Nanobody variants against a cyanobacterial helix-turn-helix regulator

The target is a helix-turn-helix transcriptional regulator from Cyanobacteriota. Its site is a mostly helical surface on which a cluster of leucines and a valine lies beside charged and polar residues.

Target sequence: MEMIEKINYENRAKIFTALSDPTRLRLVDLLLSTDEISCSEIAEQLDISLSLSCHHLKVLTEAGLAKNYKKGQTRYYSLDRTILNSTLESLNSLIR

Starting nanobody: QVQLQESGGGLVQPGSSLRLSCAASGFTFGDYEMAWVRQAPGKGPEWVSSIGILFGSTWYATSVKGRFSISRDNPSKTLYLQMNSLRPEDSAVYYCARSELPRSLSGIDYRGQGTQVTVSS

Co-folded model of the target and the binder:
Amino acid sequence: MEMIEKINYENRAKIFTALSDPTRLRLVDLLLSTDEISCSEIAEQLDISLSLSCHHLKVLTEAGLAKNYKKGQTRYYSLDRTILNSTLESLNSLIR
Amino acid sequence: QVQLQESGGGLVQPGSSLRLSCAASGFTFGDYEMAWVRQAPGKGPEWVSSIGILFGSTWYATSVKGRFSISRDNPSKTLYLQMNSLRPEDSAVYYCARSELPRSLSGIDYRGQGTQVTVSS
Repeated sequence: MEMIEKINYENRAKIFTALSDPTRLRLVDLLLSTDEISCSEIAEQLDISLSLSCHHLKVLTEAGLAKNYKKGQTRYYSLDRTILNSTLESLNSLIR
Repeated sequence: QVQLQESGGGLVQPGSSLRLSCAASGFTFGDYEMAWVRQAPGKGPEWVSSIGILFGSTWYATSVKGRFSISRDNPSKTLYLQMNSLRPEDSAVYYCARSELPRSLSGIDYRGQGTQVTVSS
């Protein structure tokens, strides 16, 4: 019981840490508007370097907010809407 | 039924400001990326600006960046475009649009009837 609650808070903290950056907030909005997008397309859309784009995607992926897979030679990313929705819903119900 | 109704256009002098509004109905407004598209006479449509779903991220065409500001008010289901430092080349019919694909004309699934903006000395 206490260990499960600790893991939930640690997982929640990872998500909020991942969202505590203006570029990553723009990246989440971009991922909400598309089914899948490549790291280079994200770099163009956000007007950032390819390496910075991949860094931000890695942070989101490690927090569980993004998924990736390879299609041919290109890696694509998408948002895990389920994890994002459940995090926001749990905060909303606590605040009420 | 999706409905988008633009307003706020007019005839103004160069350097003036205008604020366009778009009233949305028939869908869950807060679930969609929204956009402004414009079309000048005899020209193809041009994407102007988009606003994101969750965090309100904004994107602008190079021709309007720094002069135009997109915003949304989800409770009132209203999209806005604040247009500052207007130029004659901004003259067009401006359309409010709902998007299925980000920042592209091909991603627009619905648009309104448009509002005319004319910038003339």

Every structure and every change in binding described here comes from computation, with nothing measured. Residues are numbered sequentially along each chain, without an antibody numbering scheme.

In the starting model, the nanobody's CDR2 loop supplies most of the contacts. Its Ile53, Leu54 and Phe55 cover target Leu25, Val28, Leu32 and Leu88, while positions 54 to 57 make backbone hydrogen bonds with target Asp29. Glu33 in CDR1 reaches target Ser33, and Arg103 in CDR3 reaches target Gln45. Each step makes one or more swaps in the current lead, the best nanobody so far, and is compared with it.

Step 1 changes Leu54 to Ile in CDR2, and predicted affinity is lower. Leucine rests against target Leu32 and Leu88, whereas the variant cannot be placed reliably. The two side chains are equally large and hydrophobic, so shape may matter: isoleucine branches closer to the backbone. The starting design stays the lead.

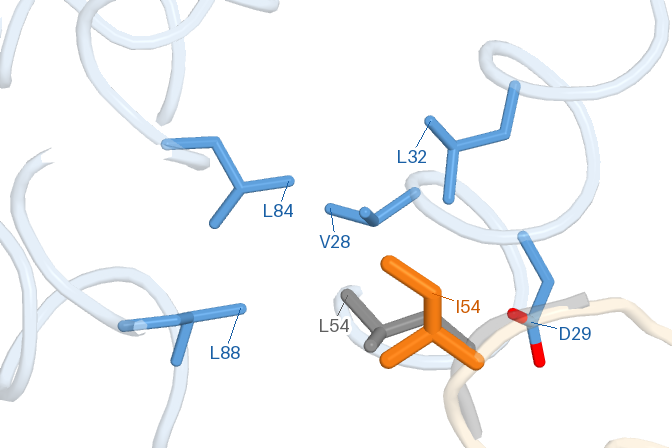
Leu54 to Ile near target Leu32 and Leu88, with the old side chain gray, the new one orange and target residues blue. Here and below, any dashes link polar atoms that lie close in one sampled model; the text goes by what most predictions agree on, which may be fewer bonds.

Step 2 combines Ile53 to Tyr, Leu54 to Glu, Ser57 to Trp and Trp59 to Lys, and is strongly disfavored by the calculation. These CDR2 positions span the site from target Leu88 to Gln45, and no dependable complex emerges once they change. A charge among leucines and a bulky ring beside target Asp29 are both plausible causes, but neither is isolated.

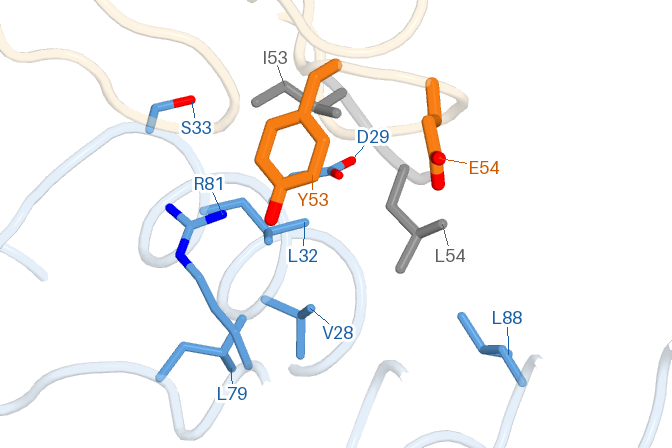
Leu54 to Glu and Ile53 to Tyr, overlaid on the lead's pose near target Leu32, Ser33 and Leu88.

Step 3, Ser57 to Arg, gives a much poorer predicted binder. Serine fits against target Arg26 and Asp29, hydrogen bonding to the aspartate through both backbone and side chain. Arginine might seem a natural partner for that acid, but the variant's placement is uncertain. It probably lacks room, and may also be repelled by target Arg26.

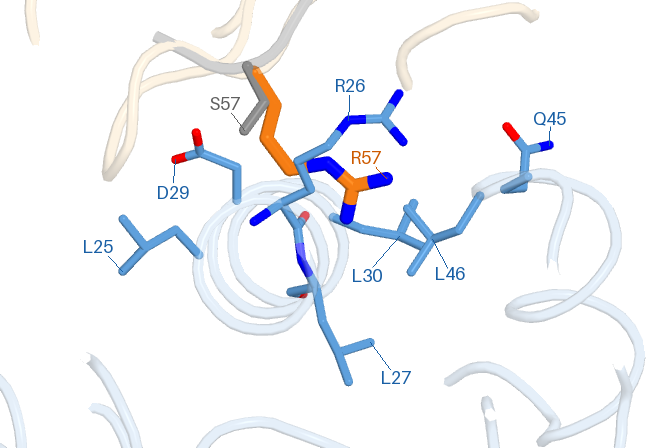
Ser57 to Arg, overlaid on the lead's pose beside target Arg26 and Asp29.

Step 4 makes Gly56 to Leu and Thr58 to Gln in CDR2, with Glu100 to Gln and Arg103 to Gln in CDR3, and outperforms the lead in silico. Leu56 keeps the backbone bond to target Asp29, while Gln58 loses the one to target Arg26. Gln100 grazes target Ser33 and Thr34. Gln103 bonds to the backbone of target Gln45, without arginine's packing against that residue. Nearby, nanobody Pro102 trades its contact with target Ser33 for a backbone bond to Gln45, and nanobody Glu33 settles against that serine. No single swap can be credited, and all four carry forward.

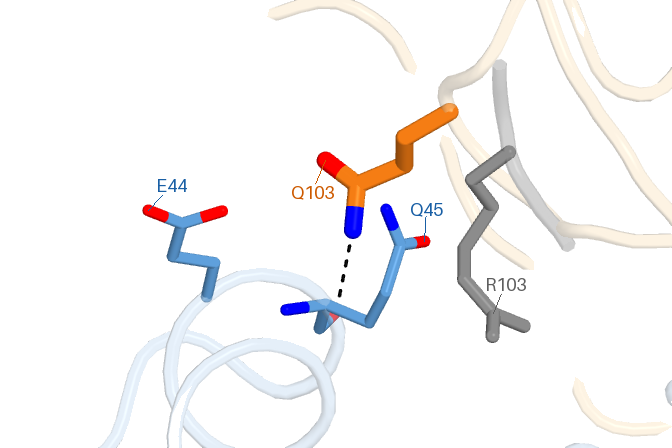
Arg103 to Gln near target Glu44 and Gln45, with the old binder overlaid on the new pose.

Step 5 brings Gly52 to Pro, Phe55 to Lys, Trp59 to Tyr and Leu101 to Gly, and is far inferior by the score. In the lead, Phe55 lies across target Leu25, Val28 and Asp29, and Trp59 bonds to the backbone of target Gln45; the other two make only light contact. The variant has no trustworthy pose. Lysine on a hydrophobic patch, or proline constraining CDR2, could be responsible.

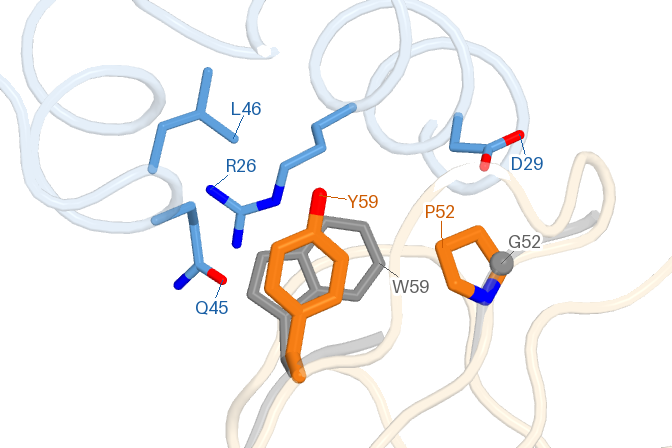
Trp59 to Tyr and Gly52 to Pro, superimposed on the lead's pose near target Arg26, Asp29 and Gln45.

In step 6, Leu54 to Trp, Leu56 to Asn, Leu101 to His and Gln103 to Arg make predicted affinity much lower. The lead's contacts with target Asp29, Leu32, Leu88 and Gln45 cannot be traced in the poorly defined complex. Tryptophan may be too large for the space Leu54 fills, though the other swaps could contribute.

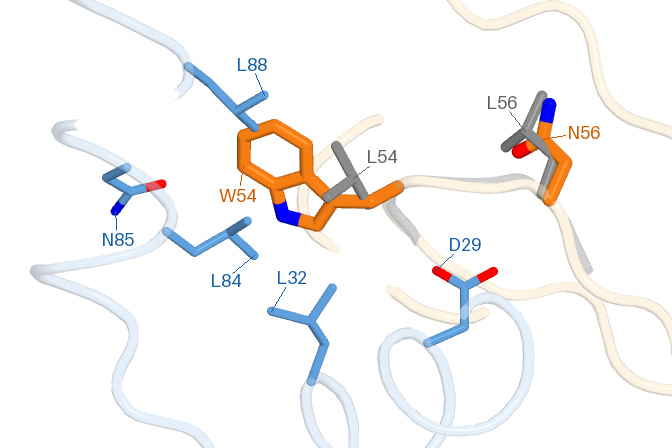
Leu54 to Trp and Leu56 to Asn near target Asp29, Leu32 and Leu88.

Step 7 swaps Ser57 to Thr, and predicted affinity is about unchanged. Threonine reproduces serine's contacts with target Arg26 and Asp29, including the hydrogen bonds to the aspartate. An extra methyl group seems acceptable when the short reach and the hydroxyl are preserved. The lead keeps serine.

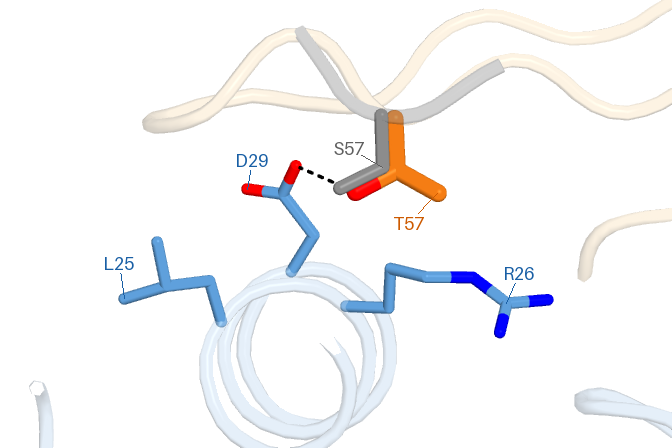
Ser57 to Thr beside target Leu25, Arg26 and Asp29.

Step 8 pairs Leu54 to Asp with Phe55 to Val and underperforms badly in silico. The original pair covers much of the target's hydrophobic patch, and the variant finds no convincing position. Aspartate would put a negative charge near the leucines and target Asp29, while valine offers much less surface than a phenyl ring.

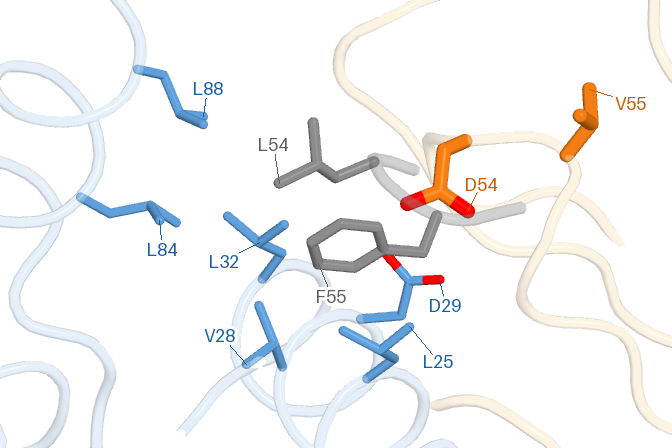
Leu54 to Asp and Phe55 to Val, overlaid on the lead's pose near target Leu25, Val28, Leu32 and Leu88.

Step 9 makes Glu33 to Asp, Gly52 to Ala, Ile53 to Val and Trp59 to Val, and the calculation strongly disfavors it. The new binding geometry is unresolved. Shorter side chains may fail to reach target Ser33, Leu32 and Gln45, and valine has no ring NH to replace tryptophan's as a hydrogen bond donor. Alanine also adds bulk close to target Asp29.

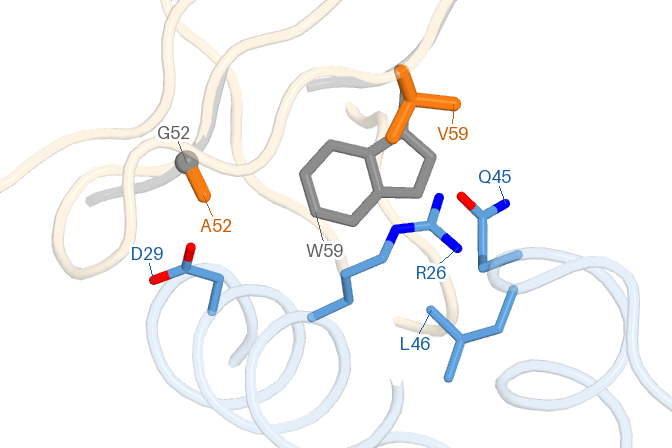
Trp59 to Val and Gly52 to Ala, superimposed on the lead's pose near target Asp29, Gln45 and Leu46.

Step 10, with Gly52 to Asn, Ile53 to His, Leu54 to Tyr and Trp59 to Leu, is a far poorer predicted binder. The aliphatic pair against target Leu32 becomes a pair of more polar rings, and leucine's side chain cannot bond to the backbone of target Gln45. Without a reliable model of the variant, these remain possible explanations.

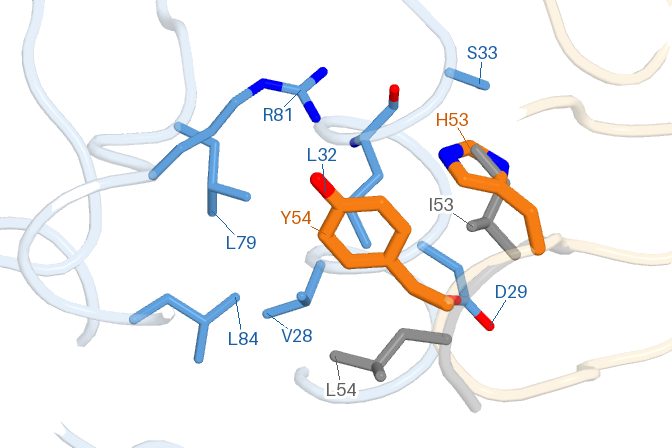
Leu54 to Tyr and Ile53 to His, overlaid on the lead's pose near target Val28, Leu32 and Ser33.

Step 11 changes Ser57 to Lys and is far inferior by the score. The hydroxyl that bonds to target Asp29 is gone, and the complex is ill defined. Taken with arginine and threonine, this suggests that a compact hydrogen bonding group suits this spot better than a long side chain of complementary charge.

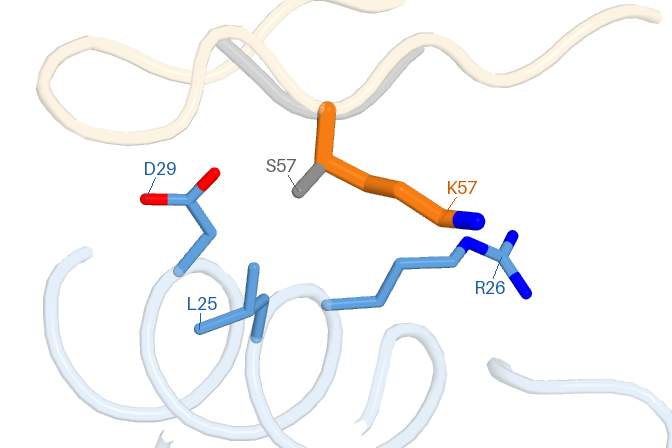
Ser57 to Lys, superimposed on the lead's pose beside target Arg26 and Asp29.

Step 12 makes Gln58 to Thr and Gln103 to Arg, and is favored by the calculation. Both restore starting residues. Thr58 regains its backbone bond to target Arg26, and Arg103 lies along target Gln45 while bonding to the backbone of Glu44. Nanobody Trp59 also picks up target Leu46. This becomes the current lead, and it suggests that the gain in step 4 comes from Leu56, Gln100 or both, which are retained.

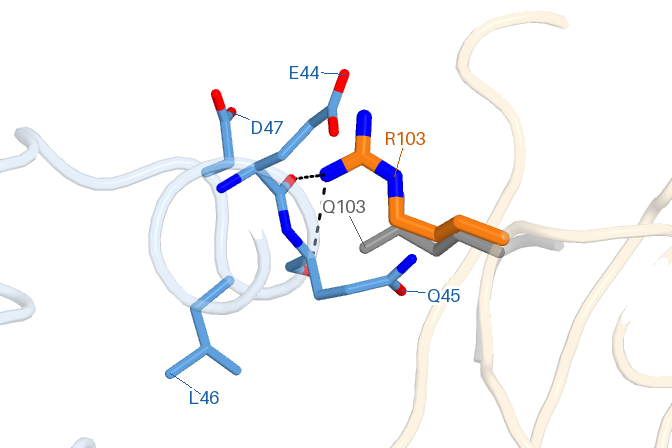
Gln103 to Arg near target Glu44, Gln45, Leu46 and Asp47.

In step 13, Leu54 to Trp and Trp59 to Tyr leave predicted affinity much lower. In the lead, Leu54 meets target Leu32, and Trp59 engages target Gln45 and Leu46. The variant cannot be positioned with confidence. Both replacements offer hydrophobic surface, so size and hydrogen bond geometry are likelier problems.

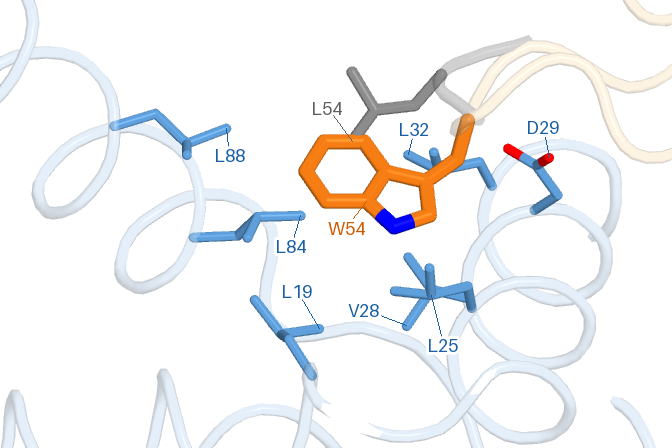
Leu54 to Trp, overlaid on the lead's pose among target Val28, Leu32, Leu84 and Leu88.

Step 14 pairs Thr58 to Pro with Arg103 to Gly and underperforms by a wide margin in silico. The old residues bond to target Arg26 and Glu44, and the new contacts are uncertain. Proline removes a backbone NH and could distort CDR2, while glycine leaves no side chain to lie against target Gln45.

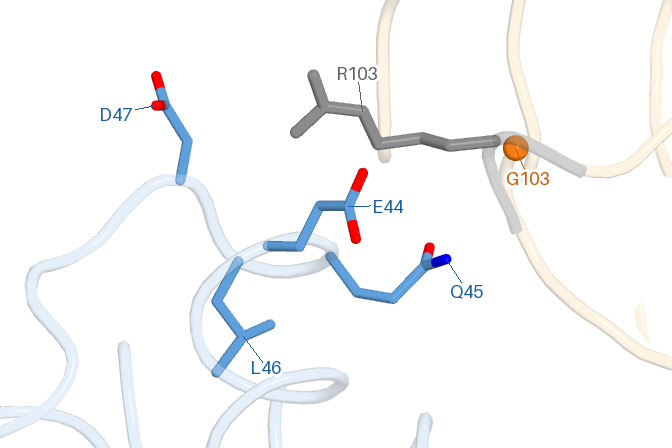
Arg103 to Gly near target Glu44, Gln45 and Asp47.

Step 15, Gly52 to Leu with Leu101 to Thr, is heavily disfavored by the calculation. Gly52 only brushes target Asp29, and Leu101 now rests on target Gln45. No credible arrangement is found for the variant. Every replacement of Gly52 so far accompanies a large predicted loss, hinting at tight space, but each comes with other swaps.

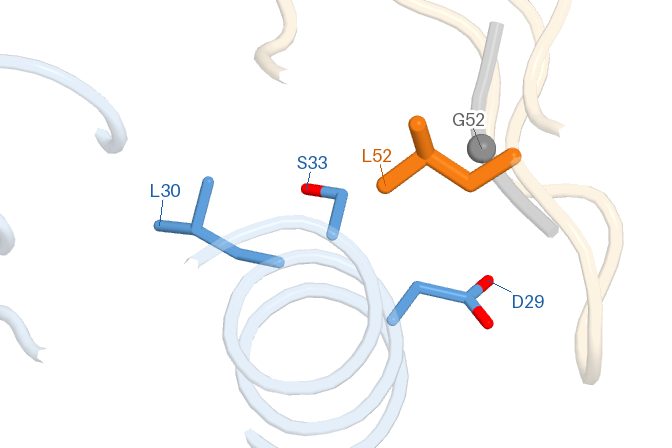
Gly52 to Leu near target Asp29, Leu30 and Ser33.

Step 16 combines Leu56 to Arg, Ser57 to Asn, Gln100 to Glu and Pro102 to Tyr, and gives a much poorer predicted binder. In the lead these residues all make backbone hydrogen bonds, to target Asp29, Ser33 or Gln45, and Pro102 also sits on target Leu30. The swaps may disturb both CDR2 and CDR3, but the model is too uncertain to show how.

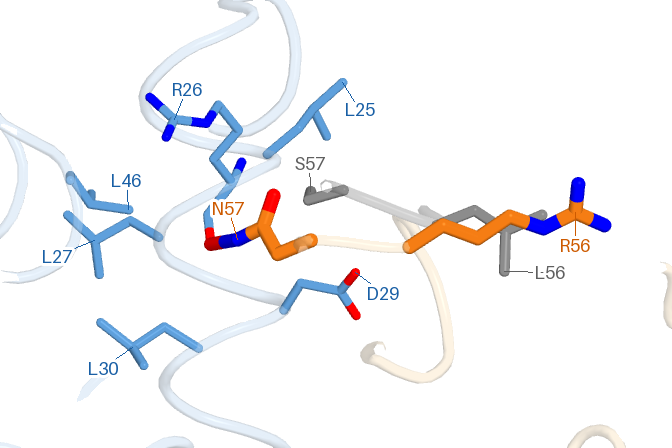
Ser57 to Asn and Leu56 to Arg near target Leu25, Arg26 and Asp29.

Step 17 swaps Glu33 to Met in CDR1, and predicted affinity is higher. Methionine stays against target Ser33 but gives up glutamate's hydrogen bond. Elsewhere, nanobody Trp59 gains contact with target Arg26 and nanobody Arg103 gains a backbone bond to target Gln45, while the nanobody's Thr58 and Pro102 lose their backbone bonds to those same residues. This exchange does not clearly explain the gain; a neutral side chain may simply cost less to bury than a carboxylate. Met33 carries forward.

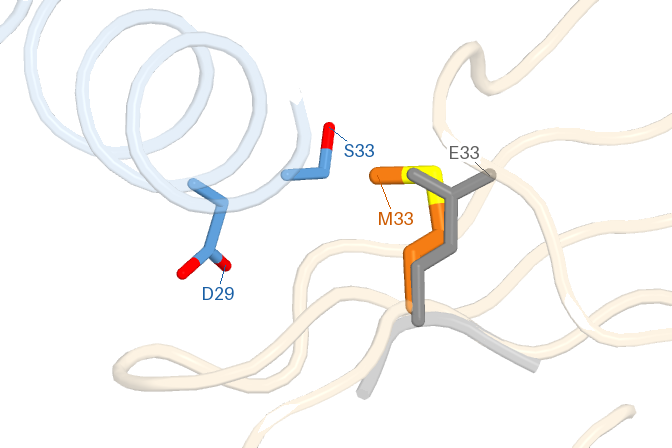
Glu33 to Met beside target Asp29 and Ser33.

Step 18 makes Ser99 to Ala and Gln100 to Lys in CDR3, and is about level with the lead by the score. Ala99 loses a marginal contact with target Ser33, while Lys100 keeps the backbone bond to it, which plausibly depends little on this change of side chain. Neither swap is kept.

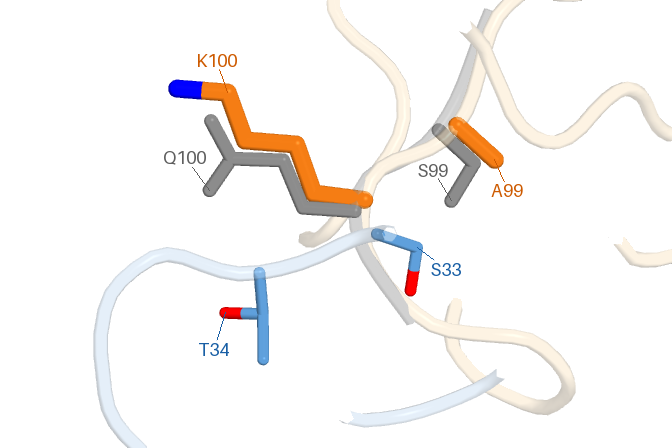
Gln100 to Lys and Ser99 to Ala near target Ser33 and Thr34.

Step 19 changes Phe55 to Leu, and predicted affinity is far lower. Leucine still touches target Leu25, Val28 and Asp29 and keeps the backbone bond, so the contacts alone do not account for the drop. The broad, flat ring probably fills this surface more completely. Phe55 stays.

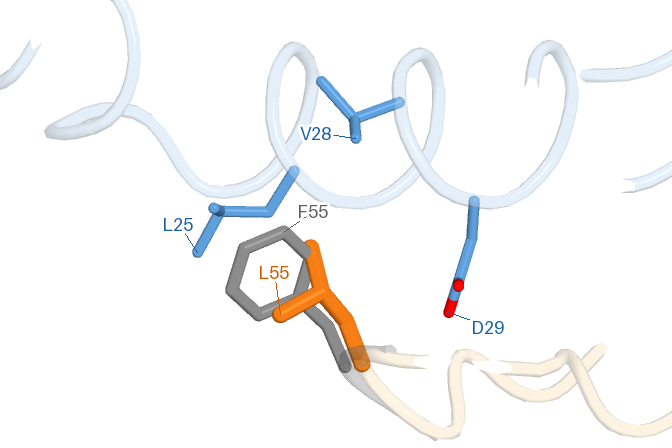
Phe55 to Leu against target Leu25, Val28 and Asp29.

The best design overall is the lead from step 17, which differs from the start by Glu33 to Met, Gly56 to Leu and Glu100 to Gln. It is a far better predicted binder than the start, and its modelled interface is moderately confident.

Final nanobody: QVQLQESGGGLVQPGSSLRLSCAASGFTFGDYMMAWVRQAPGKGPEWVSSIGILFLSTWYATSVKGRFSISRDNPSKTLYLQMNSLRPEDSAVYYCARSQLPRSLSGIDYRGQGTQVTVSS

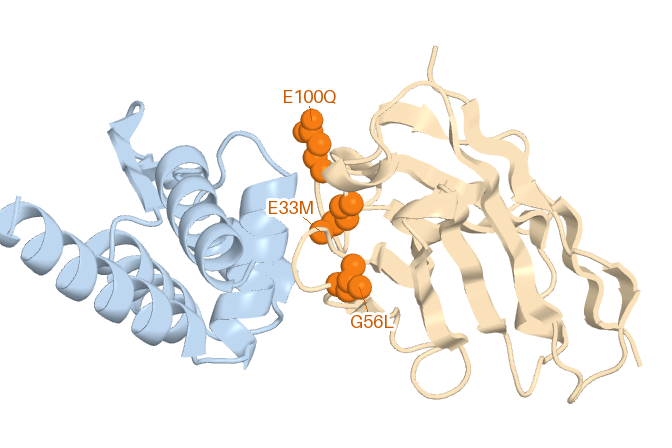
The whole final complex, with the target pale blue, the nanobody pale orange and side chains that differ from the start as orange spheres.

The predictions favor a binder whose CDR2 backbone, from positions 53 to 57, hydrogen bonds to target Asp29 while its side chains cover the adjacent hydrophobic patch. Single swaps give the clearest preferences: leucine over isoleucine at 54, phenylalanine over leucine at 55, serine or threonine at 57, and methionine over glutamate at 33. Leu56 and Gln100 are supported only as a pair. Across the rest of the modelled site, nanobody Trp59 spans target Arg26, Gln45 and Leu46. The CDR3 residues Leu101, Pro102 and Arg103 gather around target Gln45, with the arginine forming a salt bridge to target Asp47.

The calculations argue against long, positively charged side chains at binder position 57 and against assuming that similar hydrophobic residues are interchangeable at 54 and 55. With less certainty, because the swaps come in groups, they also disfavor charges at 54 or 55, large rings at 54, proline within CDR2, and replacing Gly52 or Trp59.